Biochemist: The target is a carboxymuconolactone decarboxylase family protein from Burkholderiaceae: MRPRLAPRDRSLVTVSALVANGQVGQIPYHLNRAMDNGLTRDDASEVLTQLAFYAGWPNVFSAMPAFKDVFAKRS

The starting antibody Fv, numbered sequentially along each chain, is: VH: QVQLVQSGAEVKKPGSSVKVSCKASGGTSKKFALGWVRQAPGQGLEWVGSVFNTPGTANYARKFQGRVTITADKSSNIAYMELTSLRFEDTAVYYCARGDRKSPWLVIFLLLSPMAVWGQGTTVTVSS VL: QSALTQPPSASGSPGQSVTISCTGTYNEAVVLEYASWYQQHAGKVPKLMIFEVNERPSGVPDRFSGSKSGNTASLTVSGLQAEDEADYYCSSLGYSNPHMVFGGGTKLTVL

Structure prediction before any mutation:
Amino acid sequence: MRPRLAPRDRSLVTVSALVANGQVGQIPYHLNRAMDNGLTRDDASEVLTQLAFYAGWPNVFSAMPAFKDVFAKRS
Amino acid sequence: QVQLVQSGAEVKKPGSSVKVSCKASGGTSKKFALGWVRQAPGQGLEWVGSVFNTPGTANYARKFQGRVTITADKSSNIAYMELTSLRFEDTAVYYCARGDRKSPWLVIFLLLSPMAVWGQGTTVTVSS
Amino acid sequence: QSALTQPPSASGSPGQSVTISCTGTYNEAVVLEYASWYQQHAGKVPKLMIFEVNERPSGVPDRFSGSKSGNTASLTVSGLQAEDEADYYCSSLGYSNPHMVFGGGTKLTVL
């Protein structure tokens, strides 16, 4: 059984929704899954940049510490 | 060390357009953001906008929205600022500037980062 | 009309300390955690002196320091020297949508 979205893309959509809704607590799990499936740090950074212009800067600002922490732990 | 070199001074009539270039040299950065700041005679610094070196990813001050286009060409390391429908009050020195490449993990901070490296400035005079 | 208000001038004698304020206005929230300070001598390009409230770029003397409290960021120049006479601009980020804001500038005079 193959989903219509690749696992990376599904996790990316989920992370984007969590950021846009201000649901910071769930970001680490889904961002790690996206990165396990090939999302790079540059990709994730670009996602936040895109969301700043469309989902609001306050929500992106609130999400930044969670992204930074995930990146630090995966180095 | 990154250096930013801008195109030469321009004298323009009201209603015309100007396109200022900014070439980065001395760096090997794969991703960068470049900001444009202007300073009218005797006045303070004013942010115009910024761009990633990826096309279509730019942010402008509300005051300039609709009149400014800022672009970057990664292959040539040149960025451009085009300001249209020029007015007398657009007379200013236009600086390009970029953040120090402290490899910030978040690209939006590059776009709006502190400006550690500045071009020499391009004087644009709008005169009839 | 900037979202950041600075006094238009400040002064001090050599060896003294001077503090320049940078206050957010009611009509636009700013992210002062990302406050920066620029020095501009007459006829020169701006130079970054402080970023992220209190960080100094390499080559900036430690007599330049920054702080924030509430809705105000501050630049303190201690051990004032003649070459510190310049215009000083604060900057930060808009909170509601991503954009950069500069204060109106402060002319520092060394008496």
């Amino acid at each position: 059984m193959r989903p219509r979205l690749a696992p990376r893309d599904r996790s990316l959509v989920t992370v984007s929704a969590l950021v846009a809704n201000g649901q910071v607590g769930q970001i680490p799990y889904h961002l790690n899954r996206a990165m396990d499936n090939g999302l790079t740090r540059d990709d994730a950074s670009e996602v936040l940049t895109q969301l700043a212009f469309y989902a609001g800067w306050p929500n992106v600002f609130s999400a930044m510490p969670a992204f930074k922490d995930v990146f630090a732990k995966r180095s | 060390q990154v250096q930013l070199v801008q195109s030469g001074a321009e004298v323009k009539k009201p209603g015309s357009s100007v396109k200022v270039s900014c070439k980065a040299s001395g760096g090997t950065s794969k991703k960068f953001a470049l900001g444009w700041v202007r300073q009218a005679p005797g006045q303070g610094l004013e942010w115009v906008g910024s761009v990633f070196n990826t096309p279509g990813t730019a942010n402008y001050a509300r005051k300039f929205q609709g009149r400014v286009t800022i672009t970057a060409d990664k292959s040539s390391n040149i960025a451009y600022m085009e300001l249209t429908s020029l007015r007398f009050e657009d007379t200013a020195v236009y600086y390009c500037a970029r953040g120090d490449r402290k490899s910030p993990w978040l690209v939006i901070f590059l776009l709006l980062s502190p400006m550690a490296v500045w071009g020499q400035g391009t004087t644009v005079t709008v005169s009839s | 009309q900037s979202a950041l208000t600075q006094p238009p001038s400040a002064s001090g004698s050599p060896g003294q300390s001077v503090t320049i304020s940078c206050t957010g206005t009611y009509n636009e929230a700013v992210v002062l955690e990302y406050a920066s300070w620029y020095q501009q001598h007459a006829g020169k390009v701006p130079k970054l002196m402080i970023f992220e409230v209190n960080e100094r770029p390499s080559g900036v003397p430690d007599r330049f320091s920054g702080s924030k409290s509430g809705n105000t960021a501050s630049l303190t120049v201690s051990g004032l020297q003649a070459e510190d006479e310049a215009d000083y601009y604060c900057s930060s980020l808009g909170y509601s949508n991503p954009h950069m804001v500069f204060g109106g500038g402060t002319k520092l005079t060394v008496l």

Structural biologist: Every structure and binding outcome here is computed, not measured.

Biochemist: What happens with heavy Phe109 to Trp, heavy Leu111 to Met and light Val31 to Ile?

Structural biologist: The design ranks about the same, so the start remains the current lead. These edits exchange one hydrophobic side chain for another, and neither version docks convincingly.

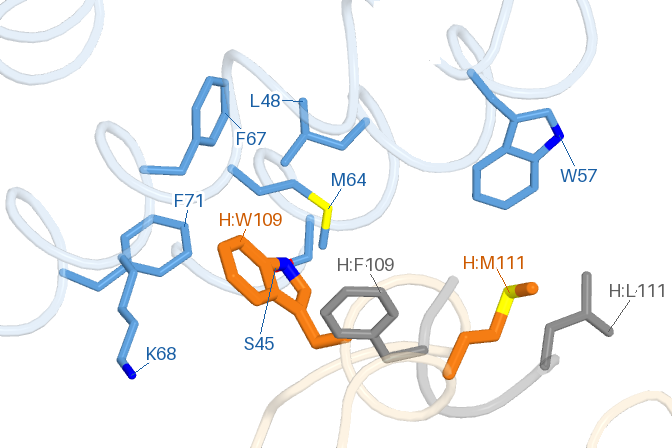
Heavy Phe109 to Trp and Leu111 to Met with target Trp57 and Met64, showing old side chains in gray, new in orange and the target in blue. Only one of the repeated predictions is pictured each time, with dashes for its possible hydrogen bonds; only those that persist from model to model count as bonds in the text.

Biochemist: And heavy Thr57 to Lys, Pro104 to Val and Val107 to Ala?

Structural biologist: The ranking holds level, and nothing is kept. The placement is still too uncertain to assign contacts.

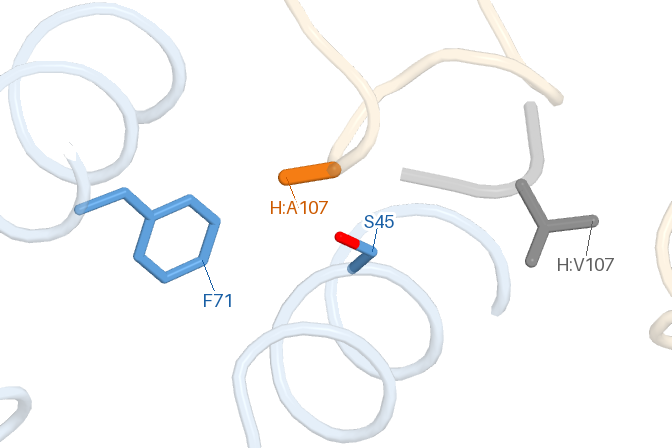
Heavy Val107 to Ala with target Ser45 and Phe71.

Biochemist: Suppose heavy Thr57 to Lys and Val107 to Ala come with heavy Thr54 to Ile?

Structural biologist: Again there is no real change or reliable binding mode, so we stay with the start.

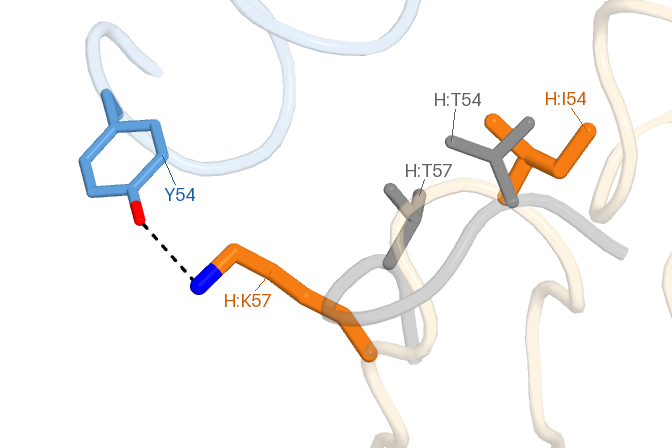
Heavy Thr57 to Lys and Thr54 to Ile with target Tyr54.

Biochemist: What about heavy Phe109 to Ile with light Gly94 to Leu?

Structural biologist: It ranks much like the start and is set aside. These aliphatic replacements in the two CDR3 loops leave the docking unresolved.

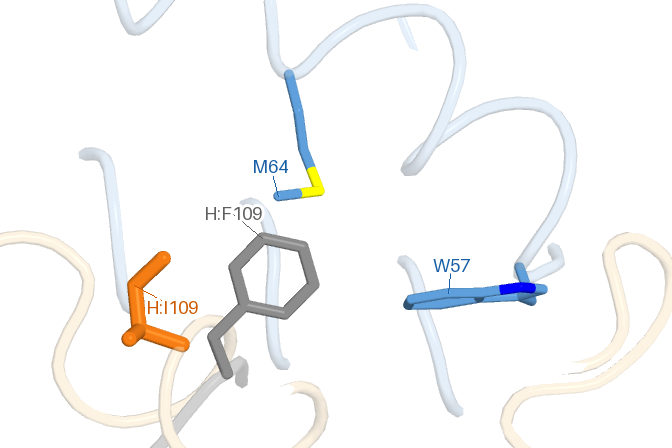
Heavy Phe109 to Ile with target Trp57 and Met64.

Biochemist: How do heavy Leu34 to Ile, Thr57 to Lys and Pro114 to Tyr fare?

Structural biologist: The modelled interaction gets stronger, making this the current lead. A credible pose appears, with heavy Lys57 against target Phe53, plausibly using its long hydrocarbon stem. Heavy Ile34 and Tyr114 make no consistent target contact, but the lysine didn't help in earlier combinations, so they may matter through loop shape.

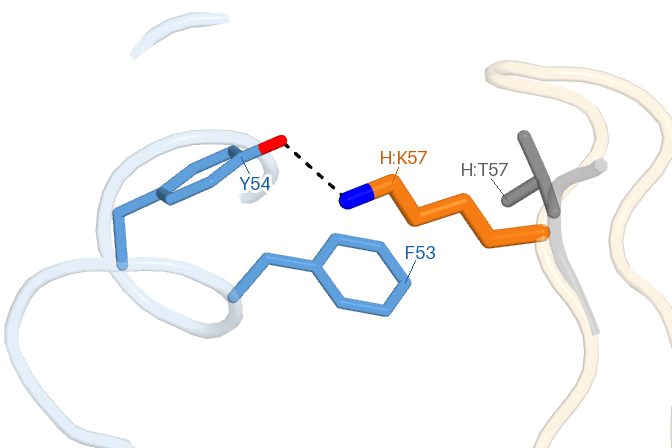
Heavy Thr57 to Lys with target Phe53 and Tyr54.

Biochemist: Next, heavy Phe109 to Arg and Leu110 to Tyr?

Structural biologist: That ranks worse and is dropped. In the current lead, heavy Phe109 rests against target Thr49, Ala52, Phe53 and Trp57, and heavy Leu110 against target Met64. Now the pose becomes unreliable, perhaps because this largely nonpolar surface suits a charge poorly.

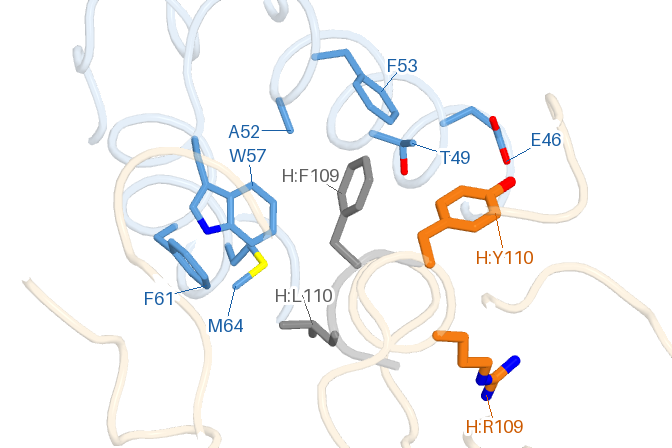
Heavy Phe109 to Arg and Leu110 to Tyr with target Phe53, Trp57 and Met64.

Biochemist: And heavy Phe52 to Pro, Thr54 to Ile and Leu106 to Phe?

Structural biologist: The modelled interaction gets weaker, so the current lead stands. The original residues only graze the target, at Phe53, at Glu46 and Thr49, and at Ser45, respectively, yet the variant has no dependable placement. Proline might distort CDR-H2, though these light contacts don't settle it.

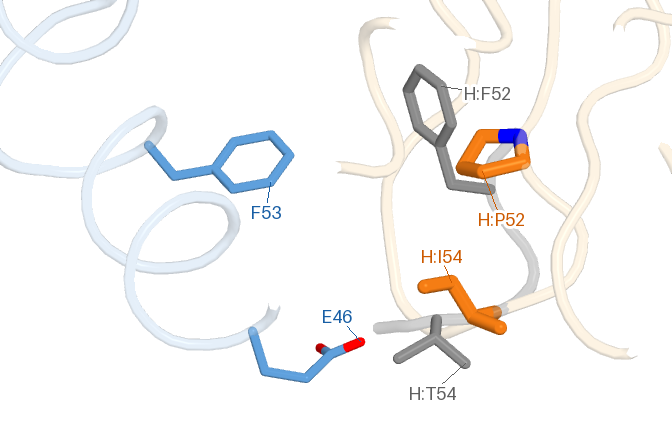
Heavy Thr54 to Ile and Phe52 to Pro with target Glu46 and Phe53.

Biochemist: What comes of heavy Val107 to Ala, light Ala29 to Asn and light Pro98 to Gly?

Structural biologist: The design ranks far better and becomes the current lead. Heavy Ala107 keeps target Leu48 but gives up Met64. Light Gly98 only brushes target Trp57 and Phe61, where proline leaned on Trp57, and light 29 stays off the interface. Light Gly94 loses a backbone hydrogen bond to target Trp57, but heavy Lys31, Thr54 and Ile108 all gain contact with target Glu46. Smaller side chains may let the loops settle differently.

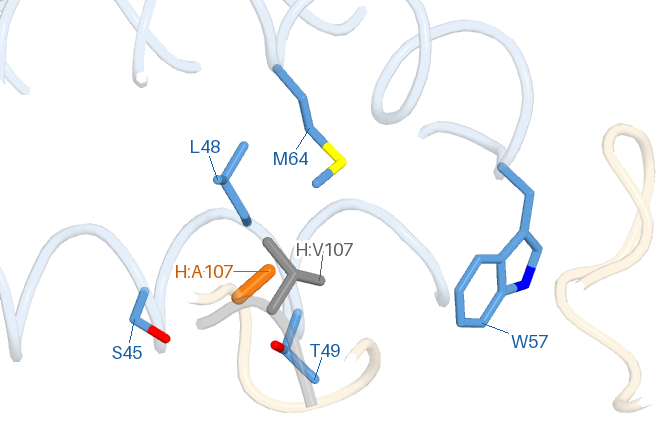
Heavy Val107 to Ala with target Leu48 and Met64.

Biochemist: Then heavy Ile108 to His, light Tyr34 to Ile and light Gly98 to Tyr?

Structural biologist: The modelled interaction gets much weaker, and we discard them. Heavy His108 still touches target Thr49 but loses isoleucine's contact with Glu46 and its backbone hydrogen bonds to Ser45 and Thr49. Light 34 lets go of target Met64, as does heavy Leu110. Light Tyr98 gains packing against target Trp57 and Phe61, apparently too little to compensate.

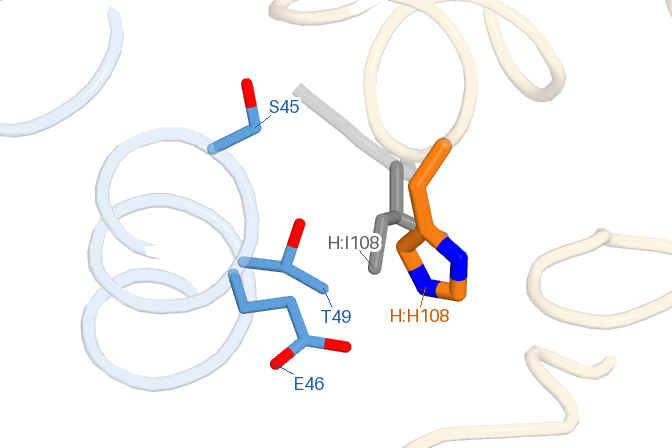
Heavy Ile108 to His with target Ser45, Glu46 and Thr49.

Biochemist: How about heavy Thr54 to Ile with light Tyr95 to Phe?

Structural biologist: This ranks better and takes over as the current lead. Heavy 54 still lies against target Glu46. Light Phe95 retains target Pro58 and Phe61 while losing tyrosine's hydrogen bond to Ser62. Both edits remove a hydroxyl, which may lower the cost of shedding water, but their contributions can't be separated.

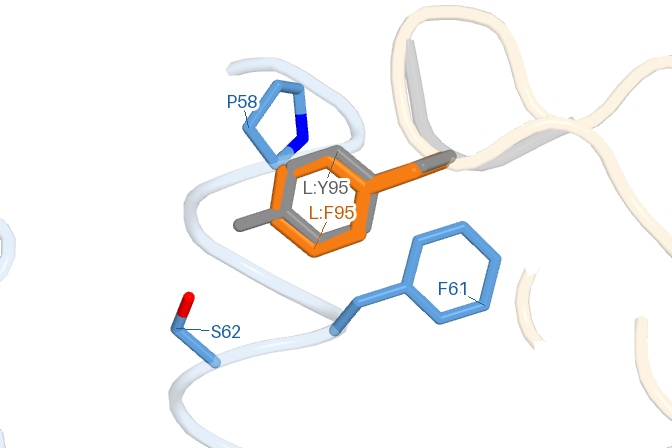
Light Tyr95 to Phe with target Pro58, Phe61 and Ser62.

Biochemist: What do heavy Ser103 to Arg, heavy Ala116 to Asp and light Gly94 to Leu do?

Structural biologist: The ranking hardly moves, and none is kept. Neither heavy position engages the target before or after, and light 94 still just skims target Phe61. Heavy Ala107's backbone hydrogen bond to target Ser45 and light Tyr34's contact with target Met64 disappear at no evident cost.

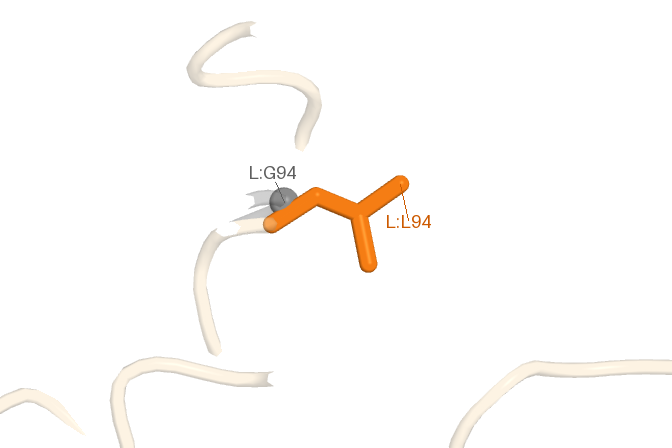
Light Gly94 to Leu, with no target residue close enough to draw.

Biochemist: And light Tyr34 to Gln, Gly94 to Leu and Gly98 to Ser?

Structural biologist: It ranks far worse, leaving the current lead in place. Light Gln34 loses target Met64, light Leu94 adds little, and light Ser98 sits more firmly against target Trp57 and Phe61. Heavy-chain contacts with target Ser45, Glu46 and Phe71 also go, so the disturbance seems to spread beyond the edited loops.

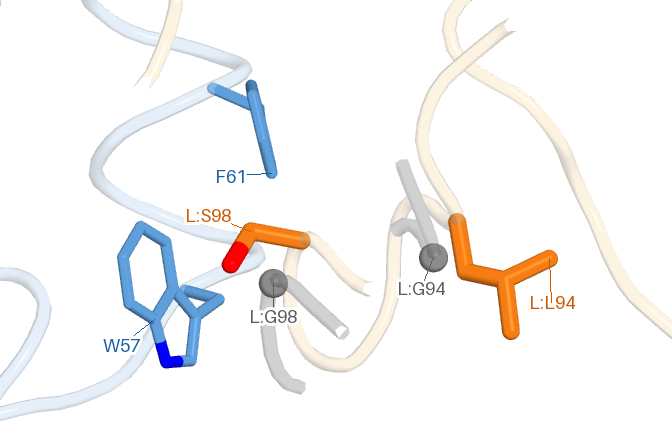
Light Gly98 to Ser and Gly94 to Leu with target Trp57 and Phe61.

Biochemist: What of heavy Asn59 to Arg, heavy Phe109 to Asn and light Phe95 to Pro?

Structural biologist: The modelled interaction gets far weaker, so these are left behind. Heavy Phe109 had nestled among target Thr49, Ala52, Trp57, Val60, Phe61 and Met64, while the small, polar asparagine holds none of them. Light Pro95 loses target Pro58 and Phe61. The pose moves, and gains such as heavy Arg59's closer contact with target Phe53 apparently can't replace the aromatic packing.

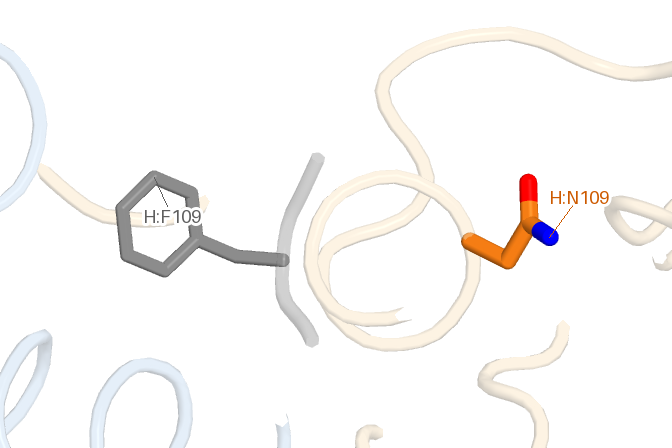
Heavy Phe109 to Asn, with no target residue close enough to draw.

Biochemist: Now light Glu55 to Lys, Leu93 to Phe and Gly94 to Leu?

Structural biologist: The design ranks better, giving a new current lead. Light Phe93 meets target Phe61 as leucine did, now with an aromatic ring, while light Leu94 still only grazes it. Light 55, previously out of contact, brings a positive charge near target Lys68, which should be unfavorable. The gain may come from a shifted pose, where heavy Ile108 and Phe109 reach target Phe71, although heavy Leu106 leaves it.

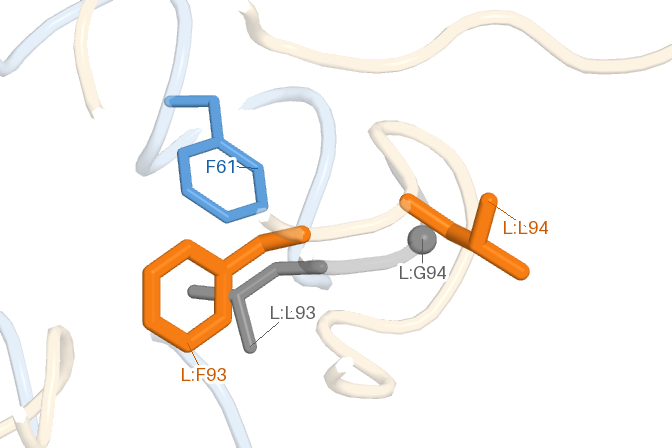
Light Leu93 to Phe and Gly94 to Leu with target Phe61.

Biochemist: What follows from heavy Leu110 to Met, light Val31 to Leu and light Tyr34 to Trp?

Structural biologist: The modelled interaction gets weaker, and the current lead stays. Heavy 110 trades a backbone hydrogen bond to target Ser45 for contact with Met64. Light 31 keeps target Phe61, but light Trp34 loses it and retains only Met64. The pose shifts, possibly to accommodate the larger ring, and heavy Ile108 leaves target Phe71.

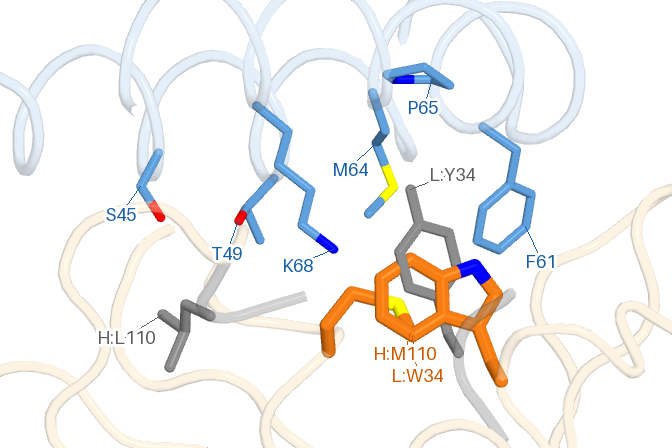
Light Tyr34 to Trp and heavy Leu110 to Met with target Ser45, Phe61 and Met64.

Biochemist: And heavy Arg101 to Asn, heavy Ile108 to Ala and light Tyr34 to Lys?

Structural biologist: That ranks far worse and isn't adopted. Heavy 101 has no lasting contact either way. Heavy Ala108 sits by target Ser45, Leu48 and Thr49, giving up isoleucine's reach to Arg41 and Phe71. Light Lys34 keeps target Met64 but loses Phe61. As the pose shifts, heavy Phe109 leaves target Lys68 and Phe71, and heavy Lys31's salt bridge to target Glu46 breaks.

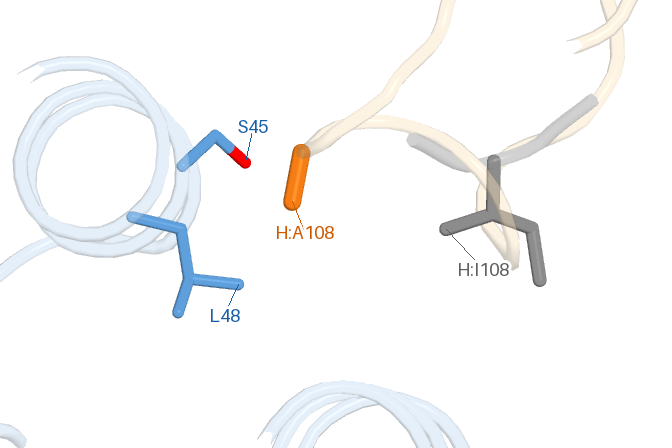
Heavy Ile108 to Ala with target Ser45 and Leu48.

Biochemist: Which design is best overall?

Structural biologist: The one that adds light Lys55, Phe93 and Leu94 to the edits already kept. It ranks far better than the start and has a confidently predicted interface: VH: QVQLVQSGAEVKKPGSSVKVSCKASGGTSKKFAIGWVRQAPGQGLEWVGSVFNIPGKANYARKFQGRVTITADKSSNIAYMELTSLRFEDTAVYYCARGDRKSPWLAIFLLLSYMAVWGQGTTVTVSS VL: QSALTQPPSASGSPGQSVTISCTGTYNENVVLEYASWYQQHAGKVPKLMIFEVNKRPSGVPDRFSGSKSGNTASLTVSGLQAEDEADYYCSSFLFSNGHMVFGGGTKLTVL

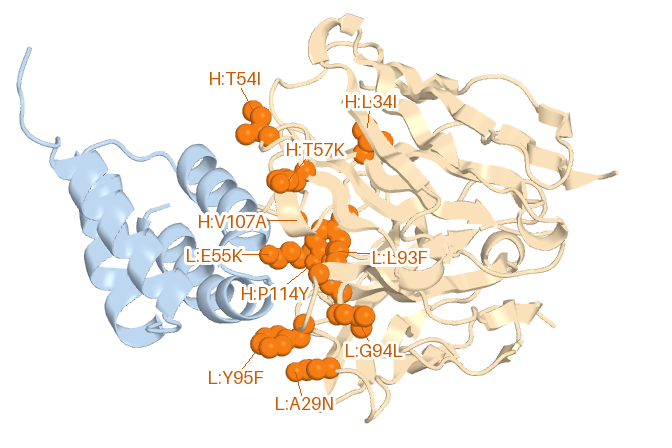
The final complex, target pale blue and binder pale orange, with side chains that differ from the start as orange spheres.

Biochemist: So what does this target want?

Structural biologist: The predictions favor large hydrophobic side chains against its helices. Heavy Ile108, Phe109, Leu111 and Leu112 together cover target Leu48, Trp57, Met64, Phe67 and Phe71, while the backbone of heavy 108 and 110 hydrogen-bonds to target Ser45. Light Val31 and the aromatic Tyr34, Phe93 and Phe95 surround target Phe61. Heavy Phe52, Lys57 and Asn59 meet target Phe53. Complementary charges complete the interface: heavy Lys31 with target Asp42 and Glu46, and light Glu52 with target Lys68.

The predictions also favor keeping heavy 107 and light 98 small. They argue against polar or charged residues at heavy 109, and against replacing heavy Ile108, light Tyr34 or the ring at light 95. Since edits always came in groups, each of these preferences remains an inference.